# Designing a minibinder for a nucleotide pyrophosphohydrolase

The target was a nucleotide pyrophosphohydrolase from the bacterial family Lactobacillaceae. Its binding site lay mostly on helices and combined a patch of aromatic and aliphatic side chains with a stretch rich in glutamate and aspartate.

Target sequence: MSTETEKVIADLIAFRDQRQWQDFHTLTNLSRALGLEASEVEKIFLWKENDQALTQQDKTELKFELADVLTYAYYMCEKLKVDPNEIVEAKLAQNKKRHWQFEQKRGTK

Starting minibinder, 88 residues long: NEKIEILKEYLAKAEEYRKNPDMDSDELNKLAKEVAEFLAENFDSGHISAIPIRNAPDPKVSDIARRRKIRKIETRAEYYLDELERAQ

This is the structural model for those sequences.
Amino acid sequence: MSTETEKVIADLIAFRDQRQWQDFHTLTNLSRALGLEASEVEKIFLWKENDQALTQQDKTELKFELADVLTYAYYMCEKLKVDPNEIVEAKLAQNKKRHWQFEQKRGTK
Amino acid sequence: NEKIEILKEYLAKAEEYRKNPDMDSDELNKLAKEVAEFLAENFDSGHISAIPIRNAPDPKVSDIARRRKIRKIETRAEYYLDELERAQ
């Protein structure tokens, strides 16, 4: 795990522990919290026709809501004892393998 | 049933704050505290769902902070209201 990612996760754990919230951080509860924060990201785009309709205030709100989404994903990764960047790269590598296996019938471009 | 009516009242108050941006931010903070405590006491996931309400910045800081606190209240109250109505 990179030093920067390790520091972010340690800071998040210290915050949780200072508030004594460890017992509430079940994977079930964290996944529910993650879903709620993801819905708040989506609501920023309500009635926005395209990205150019986003105001600077909307973009600032999006940044904060993305931080909330990432926070709960990081808590879940810590609970699973996995590096969030490593699991994304592993899944990407797996997806590239699967795509490569299906290209034979369509040829190369 | 009584929880359903309490959640509906919280949503009505939150909507009032959304429509009237000049309303007192101290009253919004009071509503946020009430909602957070209600969720934590009445639902299995309520302690963790209440955390974003408690951690949202003070609405006096900016209009963004105010809107975020209202949204945290609304999203969570709506979620548990829907859950209770499905269970009936």

All structures and outcomes here were computed predictions, with nothing measured in an experiment. Each variant was made from the best design so far, called the baseline, and compared with it.

## The acidic stretch and its nonpolar neighbours

The binder substitution Arg67→Trp was predicted to impair binding severely. In the starting design, this arginine on helix 4 lay against the target's Gln57, hydrogen-bonded to it and formed a salt bridge with the target's Glu61. The variant could not be placed on the target with confidence, so its contacts were unknown. Tryptophan cannot form that salt bridge, and its rigid rings may also have been hard to accommodate.

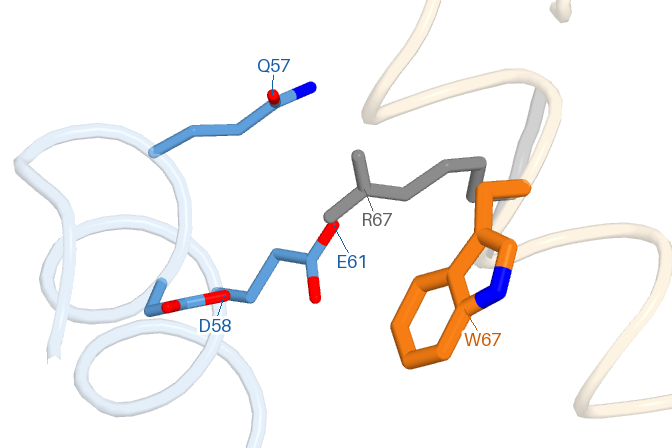
Arg67→Trp laid onto the earlier design's pose, with the old side chain in gray, the new one in orange and target residues Gln57, Asp58 and Glu61 in blue. Dashes in these pictures mark polar contacts in a single prediction; the discussion ignores those that don't recur across predictions.

Computed affinity after Lys72→His/Thr75→Lys turned out far lower. On helix 4, Lys72 had formed salt bridges with the target's Glu37, Glu40, Glu65 and Asp68, while Thr75 had touched the target's Leu36 and Glu40 and hydrogen-bonded to its Lys43. No reliable complex emerged. A mostly neutral histidine would compensate poorly for that acidic cluster, and a new lysine could repel the target's Lys43, but either substitution might have done the damage.

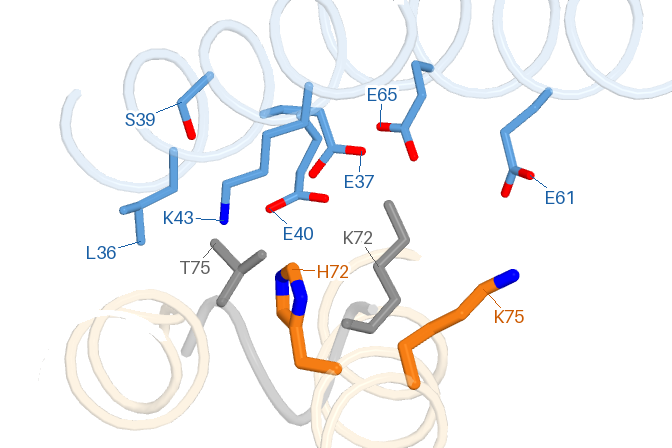
Lys72→His/Thr75→Lys with target residues including Leu36, Glu37, Glu40, Lys43 and Glu65.

With Ile48→Thr/Ile64→Tyr, the prediction was that binding would be compromised. Ile48, on binder helix 3, had nestled among the target's Phe24, His25, Asn29 and Leu30. Ile64, on helix 4, had rested against the target's Gln57, Thr60, Glu61 and Phe64. The variant's binding mode was uncertain, leaving both lost nonpolar surface at 48 and excess bulk at 64 as possible causes.

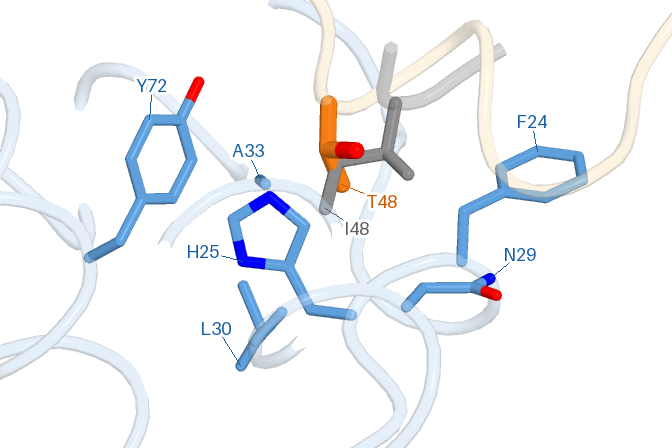
Ile48→Thr with target residues Phe24, His25, Asn29, Leu30, Ala33 and Tyr72.

For Ile64→Lys/Arg76→Glu, the result was a loss of predicted binding relative to the baseline. Again there was no trustworthy pose to inspect. Arg76, on binder helix 4, had paired with the target's Glu37 and Glu40, so a glutamate there would plausibly turn attraction into repulsion. Lysine at 64 also put a charge where isoleucine had met the target's Phe64 ring. The two effects could not be separated.

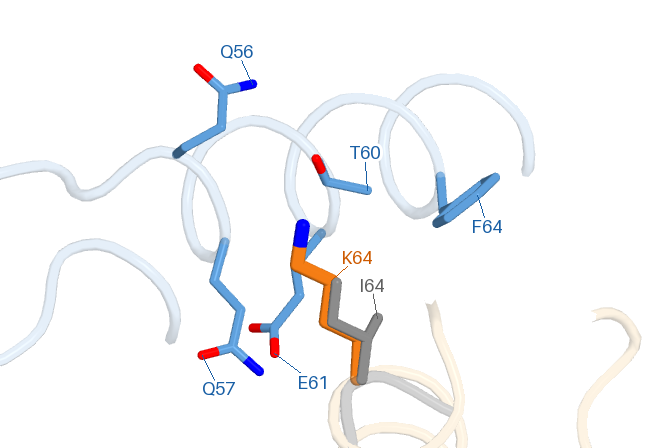
Ile64→Lys laid onto the earlier design's pose, with target residues Gln56, Gln57, Thr60, Glu61 and Phe64.

Carrying Arg71→Tyr, the binder was expected to bind far more weakly than the baseline. This helix 4 arginine had lain along the target's Glu40 and made a salt bridge to its Glu61. The tyrosine variant found no dependable position on the target. A neutral ring was probably a poor replacement for a flexible, positive side chain in such acidic surroundings.

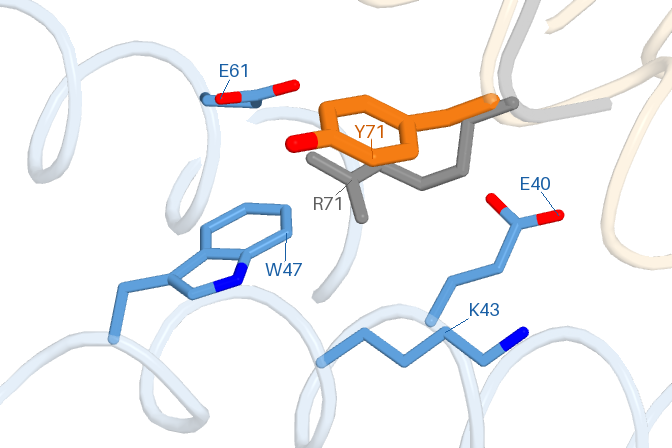
Arg71→Tyr with target residues Glu40, Lys43, Trp47 and Glu61.

## Along binder helices 3 and 4

Predicted affinity stayed about level with Asn55→Lys. The asparagine, on helix 3, had touched the target's Phe15 and hydrogen-bonded to its Arg19. Lysine kept the Phe15 contact without the hydrogen bond, which suggested that the bond contributed little. The starting design remained the baseline.

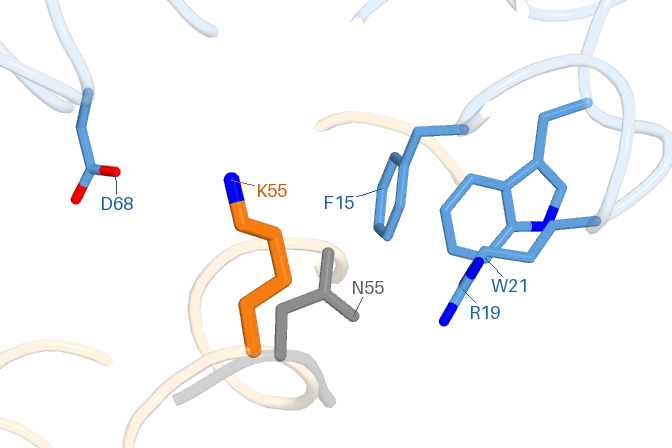
Asn55→Lys with target residues Phe15, Arg19, Trp21 and Asp68.

Tyr79→Leu was a probable wash for modelled binding. On helix 4, tyrosine had leaned on the target's Leu36. Leucine preserved that contact and also reached the target's Arg32, which picked up a salt bridge from the binder's Glu83. An aliphatic side chain apparently served as well as a ring, but the extra contacts brought no clear benefit and the substitution was not kept.

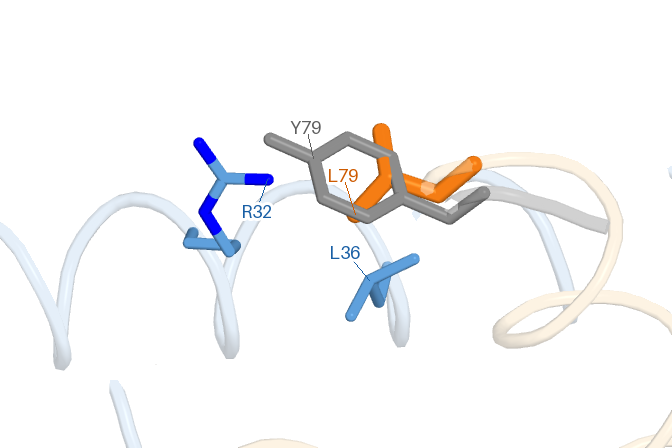
Tyr79→Leu with target residues Arg32 and Leu36.

Following Arg71→Ile/Tyr79→Asp, predicted affinity came out much lower. The pair removed the charge that had engaged the target's Glu61 and put a carboxylate at the position that had covered its Leu36. No convincing bound arrangement was found. The loss was consistent with the earlier result at binder position 71, although aspartate beside a nonpolar surface could have contributed too.

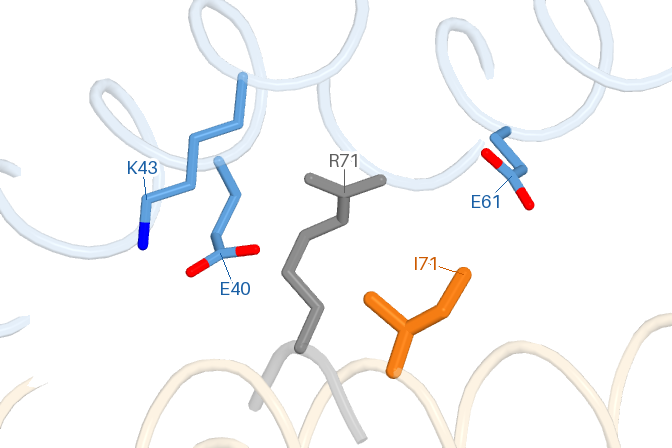
Arg71→Ile with target residues Glu40, Lys43 and Glu61.

The calculations indicated that Pro52→Ala/Lys69→Met would improve binding. Pro52, in binder helix 3, had sat against the target's Tyr72, whereas alanine only grazed that ring and the target's Glu37. Position 69, on helix 4, made no lasting target contact before or after. Nearby, the binder's Ile51 gained contact with the target's Phe24, while the binder's Ile48 let go of the target's Phe24 and Leu30.

Replacing proline might have relaxed the helix, but the contacts did not explain the gain, and neither substitution was tested alone. Both were carried into the new baseline.

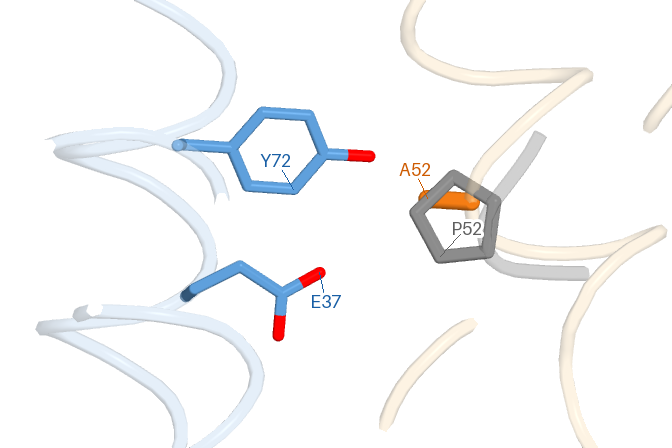
Pro52→Ala with target residues Glu37 and Tyr72.

## Around the target's Gln57 and Phe64

In predicted binding, Ser25→Asn/Asp63→Pro reached parity with the baseline. Binder position 25, on helix 2, had no persistent contact with the target in either form, and position 63, on helix 4, only brushed the target's Gln57 before and after. The binder's Ile48 gained contact with the target's Ala33, while the binder's Ile64 slipped off the target's Phe64. Both substitutions seemed peripheral, and neither was retained.

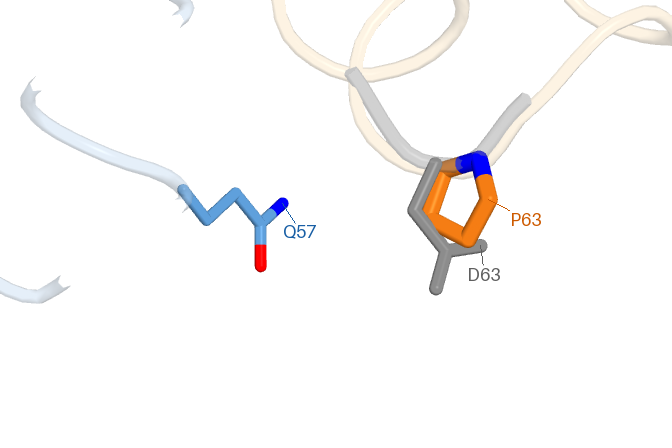
Asp63→Pro with target residue Gln57.

With Ile64→Val, the binder was essentially unchanged in computed affinity. Valine is one carbon smaller but likewise branched and nonpolar, and it met the same target residues: Gln57, Thr60, Glu61 and Phe64. The extra carbon appeared dispensable, and the baseline stayed as it was.

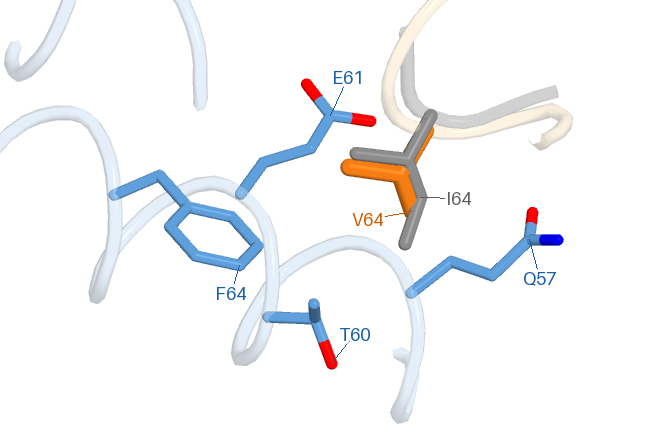
Ile64→Val with target residues Gln57, Thr60, Glu61 and Phe64.

## The aromatic patch and the helix 4 face

Modelled affinity went down with Ile48→Thr on its own. In this baseline, the binder's Ile48 touched the target's Asn29 and Tyr72, and threonine held on to Asn29 only. Losses appeared elsewhere too: the binder's Ile51 left the target's Phe24, Lys72 lost its salt bridge to the target's Glu65, and Thr75 lost its hydrogen bond to the target's Lys43. The larger, nonpolar isoleucine may therefore have helped seat both helices, and it stayed in place.

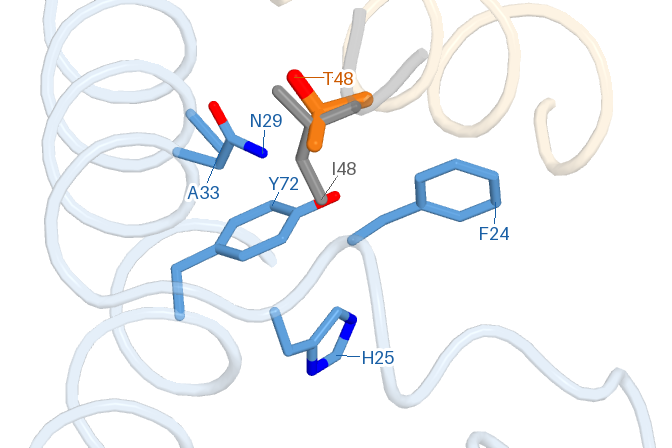
Ile48→Thr with target residues Phe24, His25, Asn29, Ala33 and Tyr72.

Ser49→Ile/Ile51→Ser, both on helix 3, registered as a probable impairment in the predictions. Ser49 had hardly reached the target's Leu36, whereas isoleucine lay against its Arg32, Ala33 and Leu36. At 51, serine kept contact with the target's Trp21 but lost its Phe24. The binder's His47 and Ile48 gained the target's Trp21 and Leu30, respectively, and the binder's Arg76 came away from Leu36. Added bulk at 49 or lost reach at 51 could have outweighed the new contacts, and the pair was dropped.

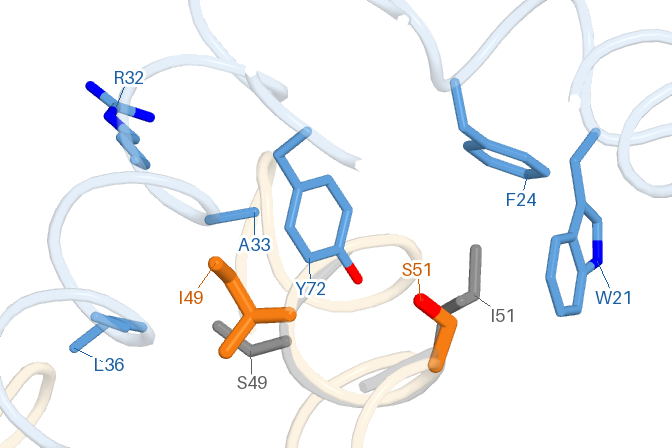
Ser49→Ile/Ile51→Ser with target residues Trp21, Phe24, Arg32, Ala33, Leu36 and Tyr72.

Expected affinity following Ile51→Glu/Ile64→Val turned out higher. The binder's Glu51 stayed against the target's Trp21 and traded isoleucine's contact with Phe24 for a hydrogen bond to the target's His25. Val64 kept the contacts of the isoleucine it replaced.

Because Ile64→Val alone had made little difference to the same baseline, Glu51 was the likely source of the gain. Glutamate is long enough to lay its carbon atoms against a ring while presenting a hydrogen bond acceptor beyond them, which may explain why it suited this spot. Both substitutions entered the baseline.

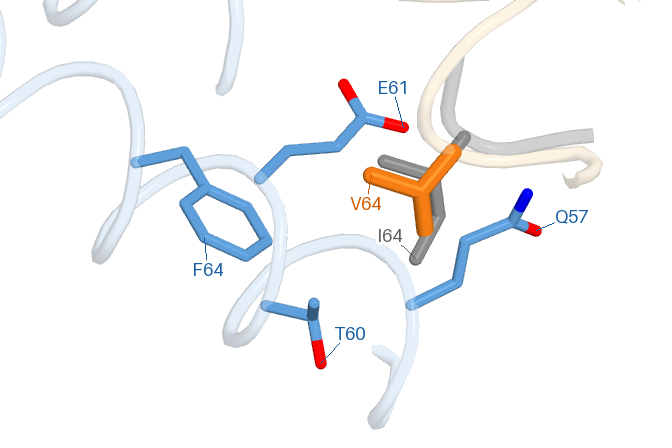
Ile64→Val with target residues Gln57, Thr60, Glu61 and Phe64.

Asp44→Lys/Val64→Ile was predicted to leave binding largely untouched. Asp44, in a binder loop, had only skimmed the target's Asn29, and lysine found no regular partner. The restored Ile64 touched the target's Thr60, Glu61 and Phe64 but not its Gln57. The binder's Arg67 also lost a salt bridge to the target's Asp58 and its packing against Glu61, at no evident cost. The variant was set aside, again suggesting little to choose between valine and isoleucine at 64.

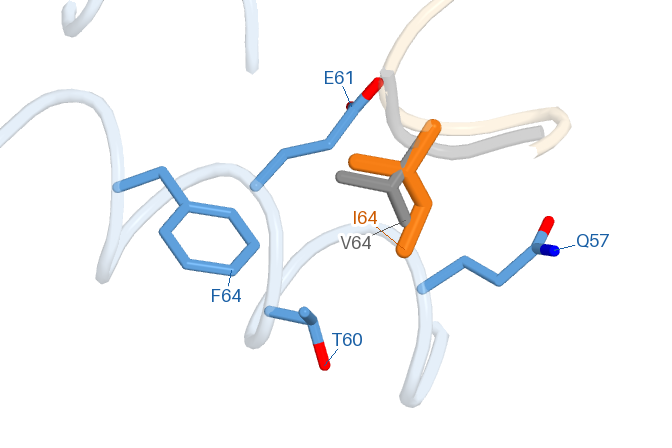
Val64→Ile with target residues Gln57, Thr60, Glu61 and Phe64.

For His47→Met, the result was a gain in computed binding over the baseline. Both side chains at this helix 3 position rested on the target's Phe24, but their neighbours behaved differently. With methionine present, the binder's Ile48 regained the target's Phe24 and Leu30, and the binder's Glu51 also reached Phe24. A flexible, nonpolar side chain plausibly let the helix settle more closely around the ring. Met47 was carried forward.

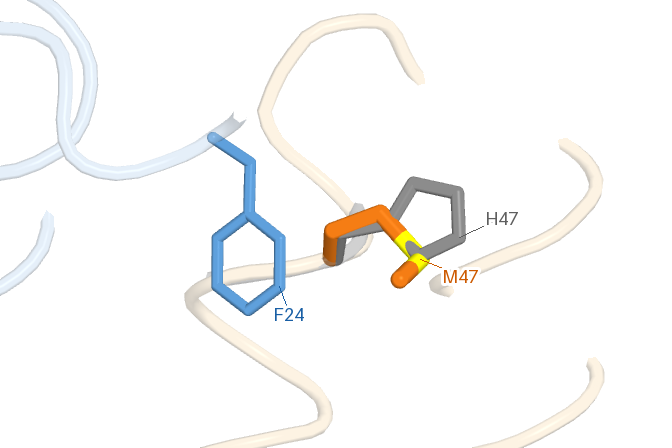
His47→Met with target residue Phe24.

Predicted affinity was roughly flat with Thr75→Val/Asp82→Glu, both on helix 4. Valine has much the same shape as threonine and kept the contacts with the target's Leu36 and Glu40, while giving up the hydrogen bond to its Lys43. Neither acid at 82 engaged the target consistently. The hydrogen bond seemed to matter little, and the baseline was retained.

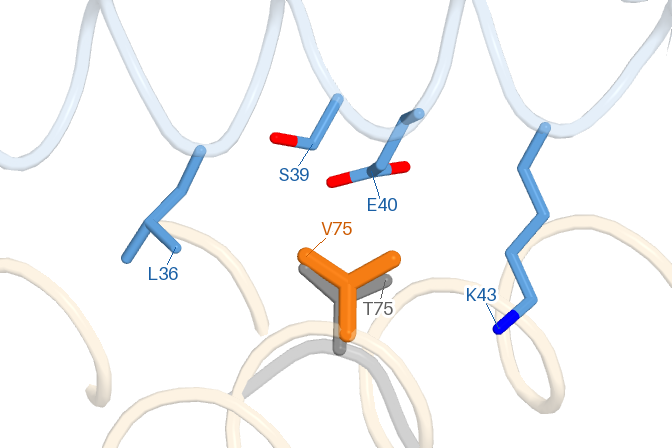
Thr75→Val with target residues Leu36, Ser39, Glu40 and Lys43.

## The interface as a whole

The best design overall carried His47→Met/Ile51→Glu/Pro52→Ala/Ile64→Val/Lys69→Met. It was predicted to bind far better than the starting design, and its interface was modelled with confidence.

Final sequence: NEKIEILKEYLAKAEEYRKNPDMDSDELNKLAKEVAEFLAENFDSGMISAEAIRNAPDPKVSDVARRRMIRKIETRAEYYLDELERAQ

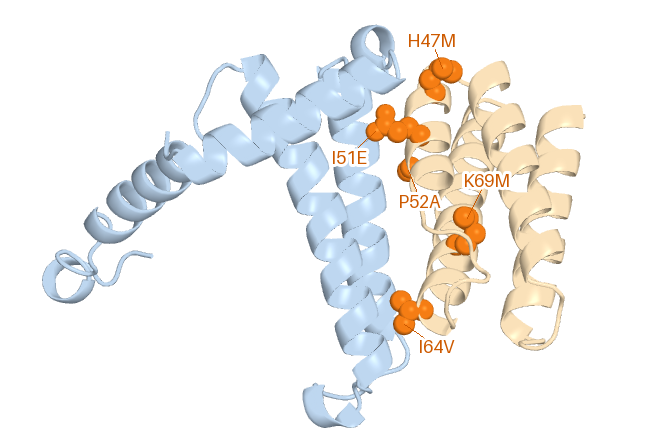
The whole final complex, with the target in pale blue, the binder in pale orange and the side chains that differ from the start as orange spheres.

The predictions favored a binder that presented positive charge to the target's acidic stretch. On helix 4, Arg67, Arg68, Arg71, Lys72 and Arg76 formed a salt bridge network with the target's Glu37, Glu40, Glu61, Glu65 and Asp68. The evidence was strongest for the binder's Arg67 and Arg71, each replaced alone. Lys72 and Arg76 were changed only alongside other residues, and Arg68 was never varied. Flanking that network, binder position 64 accepted valine or isoleucine, 75 accepted threonine or valine, and 79 accepted tyrosine or leucine.

Against the aromatic patch, the predictions favored nonpolar side chains at binder positions 47 and 48, specifically methionine and isoleucine. Position 51 did best with glutamate, which in the final model lay against the target's Trp21, Phe24 and Tyr72 and hydrogen-bonded to its His25 and Tyr72. The binder's Ala52 and Met69 were favored as a pair, for reasons that remained unclear.

The changes to avoid, on these predictions, were neutralizing or reversing the positive charges that faced the target's acids and shrinking Ile48 to a polar threonine. Tyrosine or lysine at binder position 64, lysine at 75, aspartate at 79, isoleucine at 49 and serine at 51 also warranted caution, although each appeared only as half of an unfavorable pair.